Biochemist: Which surface of the target, a helix-turn-helix domain protein from Planctomyces sp. SH-PL14, does this antibody Fv cover?

Target: MNMKSIHQTPPATHADTHSAADLAKRIGISLRQVRRMDADGTLPQPVRFGKLKRWTRLSIDAWLAAGCPKRKPGKATTQSA

Starting Fv: VH: EVQLVESGGGLVQPGGSLRLSCATSGYSDSILIVHWVRQAPGKGLEWVASIWTFNGKTNYNQRFKGRFTISLDKSKRTAYLQMNSLRAEDTAVYYCASGFPFYFEYWGQGTLVTVSS VL: DIQMTQSPSSLSASVGDRVTITCRASQSVDKIGLDLLHWYQQKPGKAPKVLISYASRLQSGVPSRFSGSGSGTDFTLTISSLQPEDFATYYCQHSYSPPYTFGQGTKVEIK

Predicted starting complex, target first:
């Protein structure tokens, strides 16, 4: 387990992020669909707060406005905890 | 609860201009994108334009390119549709709509624009 | 641009009838594993109201007699037993990419 700080989320605090359930509500889809979209690289790269996987509001809003581009496997950010 | 209220409709001559307003109330976190949709008398729904609340990115129906401009004032929680060079075929009820990014959950009751000489 | 074609343009039906309305997109509206196709109901003098999102997801408060099916380009709205309050105009709409076009509408009238 890497305990390095996750406080480097760009301009967002913990309060400016979505859990998977929050994201499901924001898009109007099921939690299962959100988890599938994360697993297959459809969603933007999440950030971690300890064991919690979350998405910044900015990353989700930008992704939506850009037409929902898939993240490329070779361009994944190293934002692991 | 989220509510949308359009205003600014009325009678205008061909070639004239009009600015519509869409005021939002309720919690703003559910308002990600604002759309304008119009409906001519006895006709179907036609999407006009949209604006993303977080960055102001706009999209337009090409039929209205150069004549209609959507904008947003986040501090007033109000979107606008500036309509220039109006024509008789622009006569319609204009709705604002919002909610989720992919479907239109919230709708105002519409404001009527009549373009007639 | 994606064209949305509804069929029929109008229909007459009696209370209790099963009604089906079809919507065809000129190209697939599947993106990110979702069919970005939605159904709206509009009564005279009122704003539209969303009934079904993502082809088949019934919105909260919408009666279970409404259902949606289909994928890709071909979609169906079904009302299993028509009620007096269901006489309205129905629209399909895609949100795949701008412009977010609507079908021409289907007017459901009392027989």

Structural biologist: With each chain numbered sequentially, it covers the target's helical R26 and I27, the adjoining loop at G28 and I29, and the stretch from D61 to C68, reaching over to M37 and T42. All structures and binding effects here are computed, and only experiments could confirm them.

Biochemist: What does VH Y103S with VL K31R do?

Structural biologist: The pair is predicted to be damaging. In CDR-H3, serine gives up tyrosine's light touch on target I27 and G28. In CDR-L1, lysine only grazed target G67 and C68, while arginine rests against both and hydrogen-bonds to the G67 backbone. The two effects can't be separated, and the starting design stays.

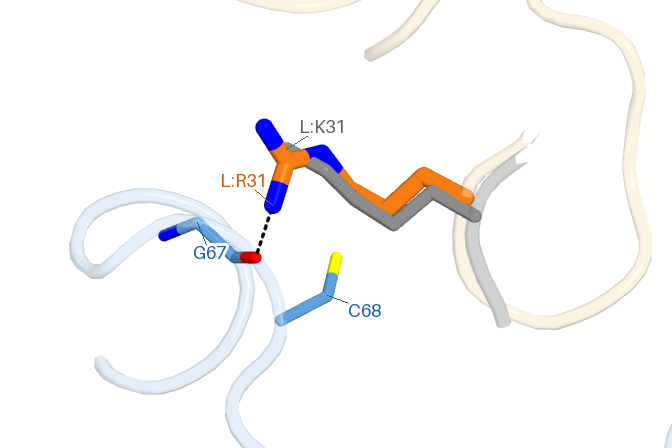
VL K31R beside target G67 and C68, with the old side chain gray, the new one orange and target residues blue. These views use one predicted model apiece and draw its polar contacts as dashes; some don't hold up in repeat predictions, and the text doesn't count them.

Biochemist: And VH F100D?

Structural biologist: It is predicted to be severely damaging. This CDR-H3 ring lies across target R26, I27 and G28, and with aspartate no reliable binding arrangement emerges. A small charged group probably can't replace that broad surface.

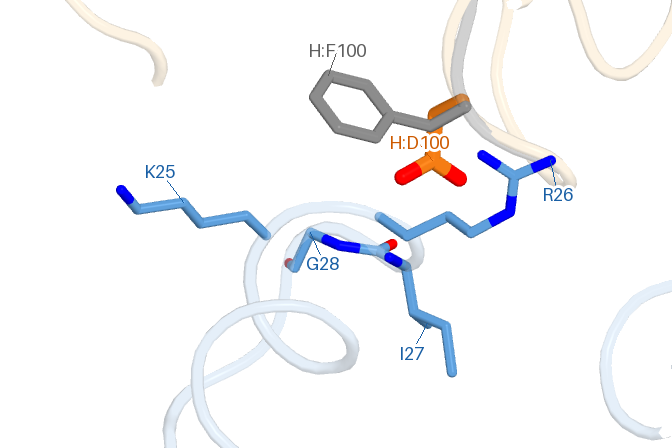
VH F100D, overlaid on the earlier pose, with target K25 through G28.

Biochemist: What about VH L32D, in CDR-H1?

Structural biologist: That swap is predicted to be advantageous. Leucine leaned against target R26 and D61, whereas aspartate forms a salt bridge with R26. The charge pairing seems to outweigh small losses elsewhere, including the hydrogen bond from VL R57 to the target's G28 backbone. This becomes the best design so far.

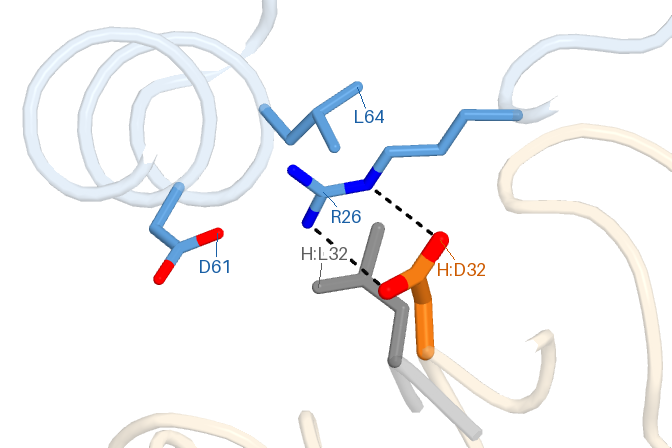
VH L32D with target R26, D61 and L64.

Biochemist: Suppose we add VH Y103W and VL R57N.

Structural biologist: Together they are predicted to be advantageous. Tryptophan settles against target G28, which tyrosine only brushed; glycine leaves its backbone open to a flat ring. In CDR-L2, asparagine gives up arginine's contact with target I29 and hydrogen bond to Q33. Neither swap can be credited alone, and both join VH L32D in the best design so far.

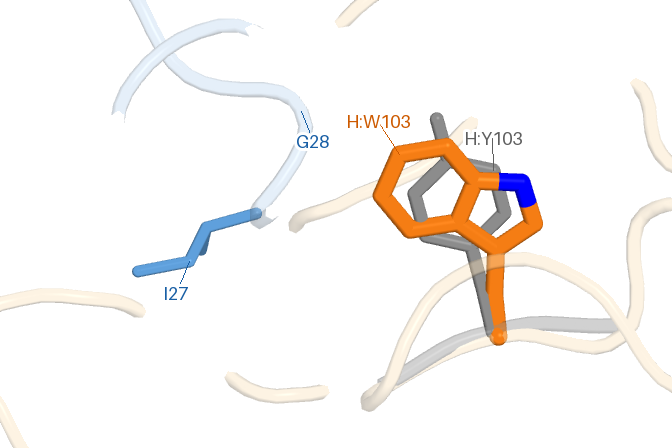
VH Y103W with target I27 and G28.

Biochemist: How does VH W52S/F102W compare with that?

Structural biologist: The prediction is severely damaging, with no dependable pose. VH W52, in CDR-H2, covered target L64 and A65, and VH F102 touched I27, L64 and C68. Shrinking one could uncover this hydrophobic patch, and enlarging the other could crowd it.

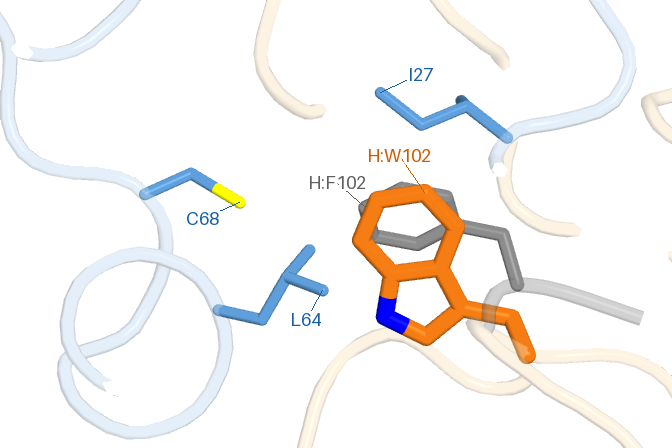
VH F102W with target I27, L64 and C68.

Biochemist: What happens with VH F54N, also in CDR-H2?

Structural biologist: It is predicted to be damaging. Phenylalanine spans target D61, L64 and A65. Asparagine hydrogen-bonds to D61 but loses the other two, and VH D32 now sits near the like-charged D61. The polar bond apparently doesn't repay those costs.

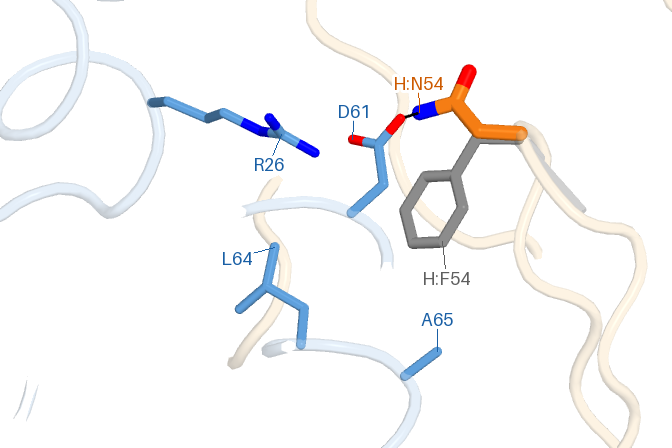
VH F54N with target R26, D61, L64 and A65.

Biochemist: And VH F54L with VL K31N?

Structural biologist: This variant is predicted to be severely damaging. It has no trustworthy pose, so new contacts can't be read. It removes both the ring over the target helix and the lysine that, in the best design so far, hydrogen-bonds to the target's G67 backbone. Either could matter.

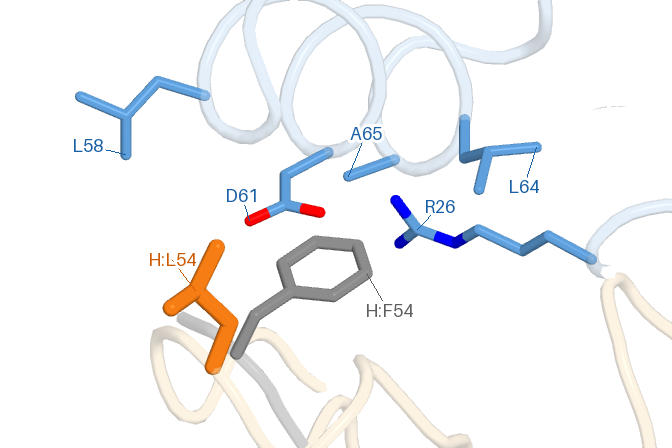
VH F54L, overlaid on the earlier pose, with target D61, L64 and A65.

Biochemist: What about VH F54V with VL I32L?

Structural biologist: Severely damaging is the prediction here too. Valine reaches only target D61, and VH D32 again approaches that acid. In CDR-L1, leucine keeps isoleucine's contacts with target M37, T42, W63 and C68 and adds a backbone hydrogen bond to R36. The visible losses point toward the valine, without isolating it.

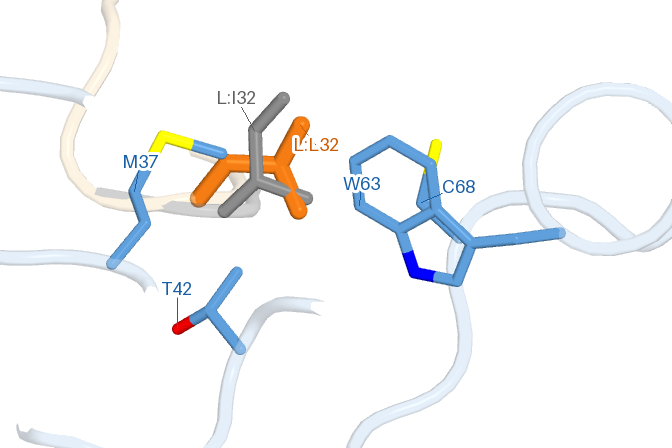
VL I32L with target M37, T42, W63 and C68.

Biochemist: And VH F54I with VL I32F?

Structural biologist: They are predicted to be severely damaging. Isoleucine also touches only target D61, with VH D32 close to that charge. The VL phenylalanine gains the backbone bond to target R36 but loses W63, so hydrophobic contact thins at both sites.

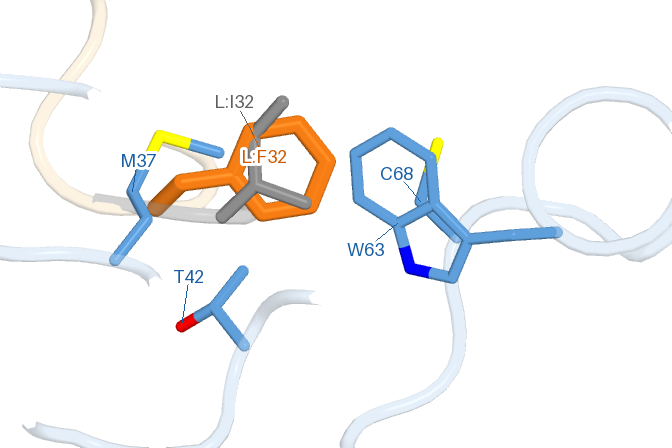
VL I32F with target M37, T42, W63 and C68.

Biochemist: What does VL K31Y do alone?

Structural biologist: It is predicted to be severely damaging, and no convincing pose remains. Lysine's flexible chain offered a hydrogen bond to the target's G67 backbone, and a rigid ring may fit poorly against that loop.

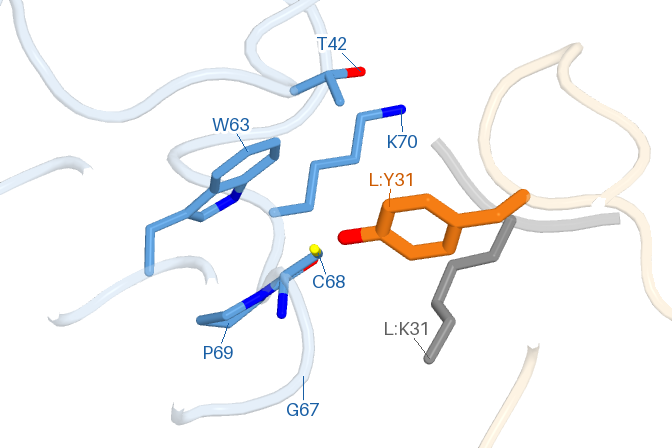
VL K31Y, overlaid on the earlier pose, near target G67 through K70.

Biochemist: How about VH D32W/F100D?

Structural biologist: The combination is predicted to be severely damaging. Tryptophan touches target R26, R57 and D61, but the salt bridge is gone. Aspartate merely skims target K25 and R26, where phenylalanine covered R26 through G28. That fits the earlier result for VH F100D alone.

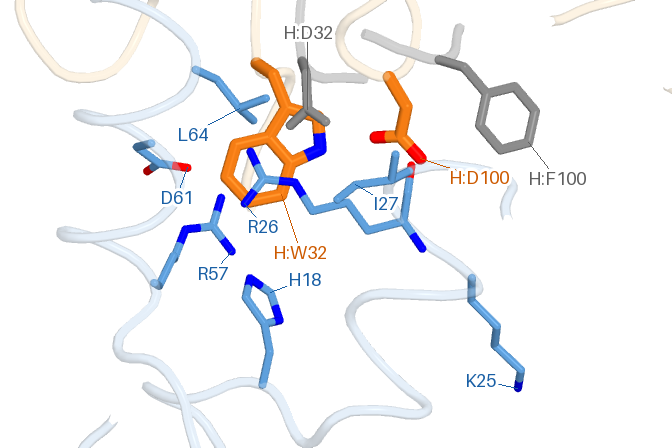
VH D32W/F100D with target K25, R26, I27, R57 and D61.

Biochemist: And VH W52I with VL Y54S?

Structural biologist: These are predicted to be severely damaging, and the Fv sits differently on the target. Isoleucine keeps target A65 but loses L64. In CDR-L2, serine loses tyrosine's hydrogen bond to the target's I27 backbone and its contact with I29. Both rings may help hold the orientation.

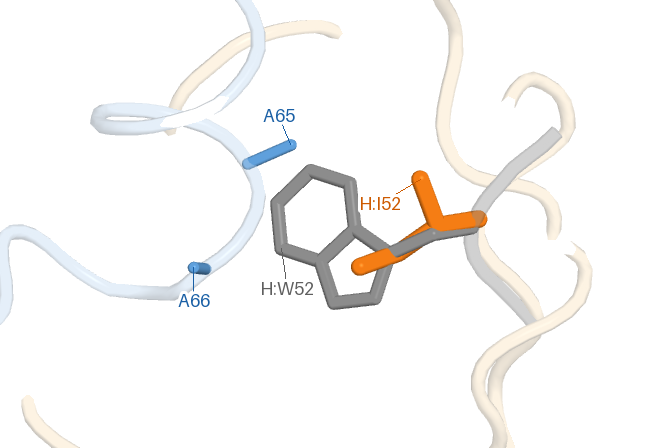
VH W52I with target A65 and A66, the old binder overlaid on the new pose.

Biochemist: What comes of VH D32L/F100P?

Structural biologist: A damaging effect is predicted. Leucine touches target R26 without pairing with its charge, and proline hardly reaches R26, leaving phenylalanine's contacts with I27 and G28 unmade. Both swaps plausibly contribute.

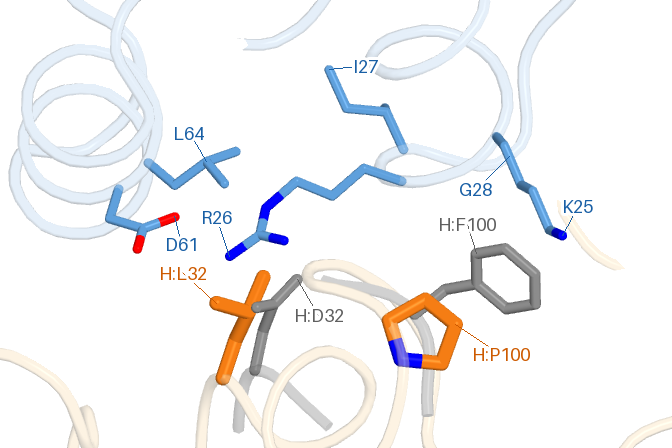
VH D32L/F100P with target K25 through G28 and D61.

Biochemist: And VH P101V, in CDR-H3?

Structural biologist: It is predicted to be damaging. Valine touches target L64 as proline did, but VH F102 loses L64 and VH K57 no longer nestles against A65. Proline's rigidity may position the loop.

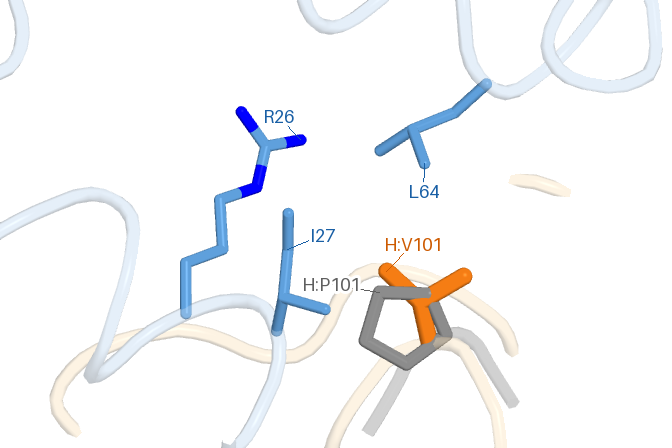
VH P101V with target R26, I27 and L64.

Biochemist: What about VL L34D, in CDR-L1?

Structural biologist: That is predicted to be severely damaging. Leucine rests on target I29, and with aspartate the complex has no reliable arrangement. Burying a charge against isoleucine is probably costly.

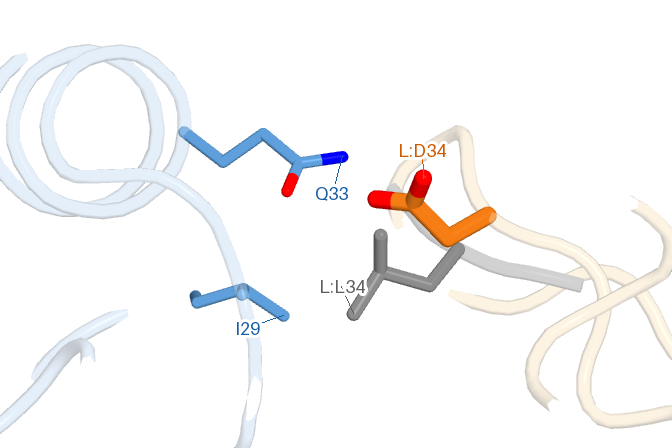
VL L34D, overlaid on the earlier pose, with target I29 and Q33.

Biochemist: How does VH W52R fare?

Structural biologist: The swap is predicted to be damaging. Arginine still reaches target L64 and A65, but VH F54 and K57 both lose A65, including the lysine's hydrogen bond to its backbone. VH D32 also nears target D61. Tryptophan may support its neighbors as well as cover the helix.

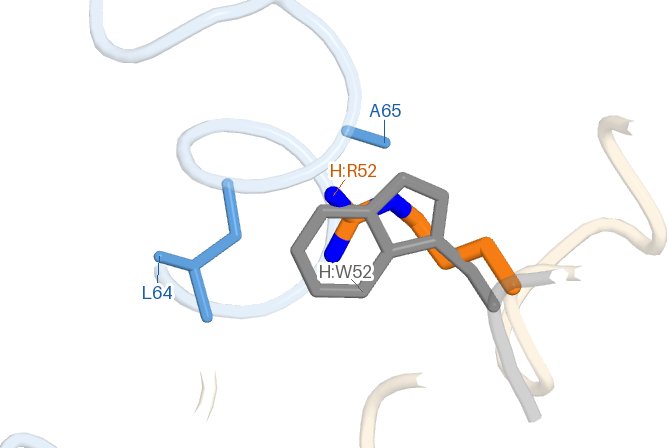
VH W52R with target L64 and A65.

Biochemist: And VH F54W/F100Q?

Structural biologist: Jointly they are predicted to be damaging. Tryptophan hydrogen-bonds to the target's D61 backbone and gains A62 but loses L64, while VH D32 nears D61. Glutamine only grazes target K25 through G28, replacing phenylalanine's firmer contact. The blame can't be divided.

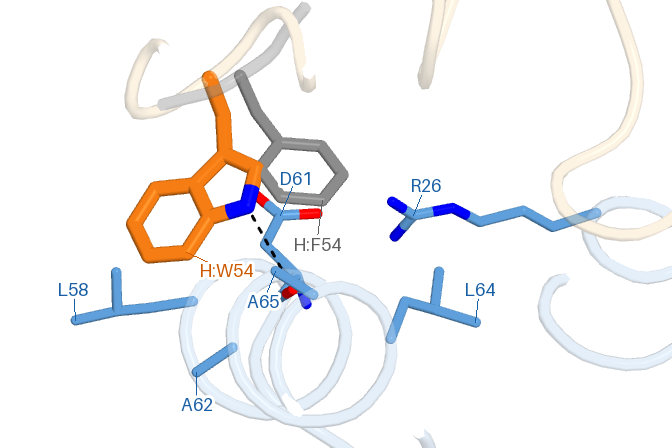
VH F54W with target D61, A62, L64 and A65.

Biochemist: Which design comes out best overall?

Structural biologist: The one carrying VH L32D/Y103W and VL R57N. It is predicted to be strongly advantageous over the start, with moderate confidence in the modelled interface.

Final Fv: VH: EVQLVESGGGLVQPGGSLRLSCATSGYSDSIDIVHWVRQAPGKGLEWVASIWTFNGKTNYNQRFKGRFTISLDKSKRTAYLQMNSLRAEDTAVYYCASGFPFWFEYWGQGTLVTVSS VL: DIQMTQSPSSLSASVGDRVTITCRASQSVDKIGLDLLHWYQQKPGKAPKVLISYASNLQSGVPSRFSGSGSGTDFTLTISSLQPEDFATYYCQHSYSPPYTFGQGTKVEIK

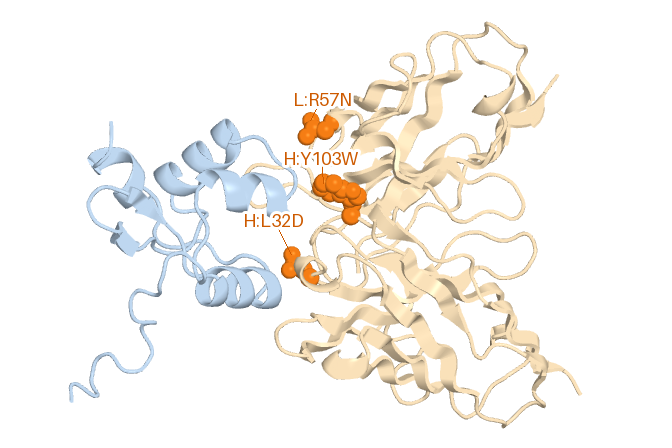
The final complex, target pale blue and binder pale orange, with side chains that differ from the start as orange spheres.

Biochemist: So what does this target want from a binder?

Structural biologist: The predictions favor broad hydrophobic cover with a few well-placed polar groups. VH W52 and F54 supply rings over target L64 and A65, VH F100 lies across R26 through G28, and VH P101 appears to hold F102 against L64. VL L34 gives target I29 a nonpolar partner.

Among polar contacts, they favor aspartate at VH 32 for target R26, and lysine over tyrosine at VL 31 beside the G67 backbone. VH W103 over G28 is favored only in company with VL N57. Support for keeping VH F102, VL I32 and VL Y54 likewise comes from paired swaps.

The things to avoid are charged replacements at VH 52, VH 100 and VL 34, trading a ring's coverage for a single hydrogen bond, and probably any shift that brings VH D32 close to target D61.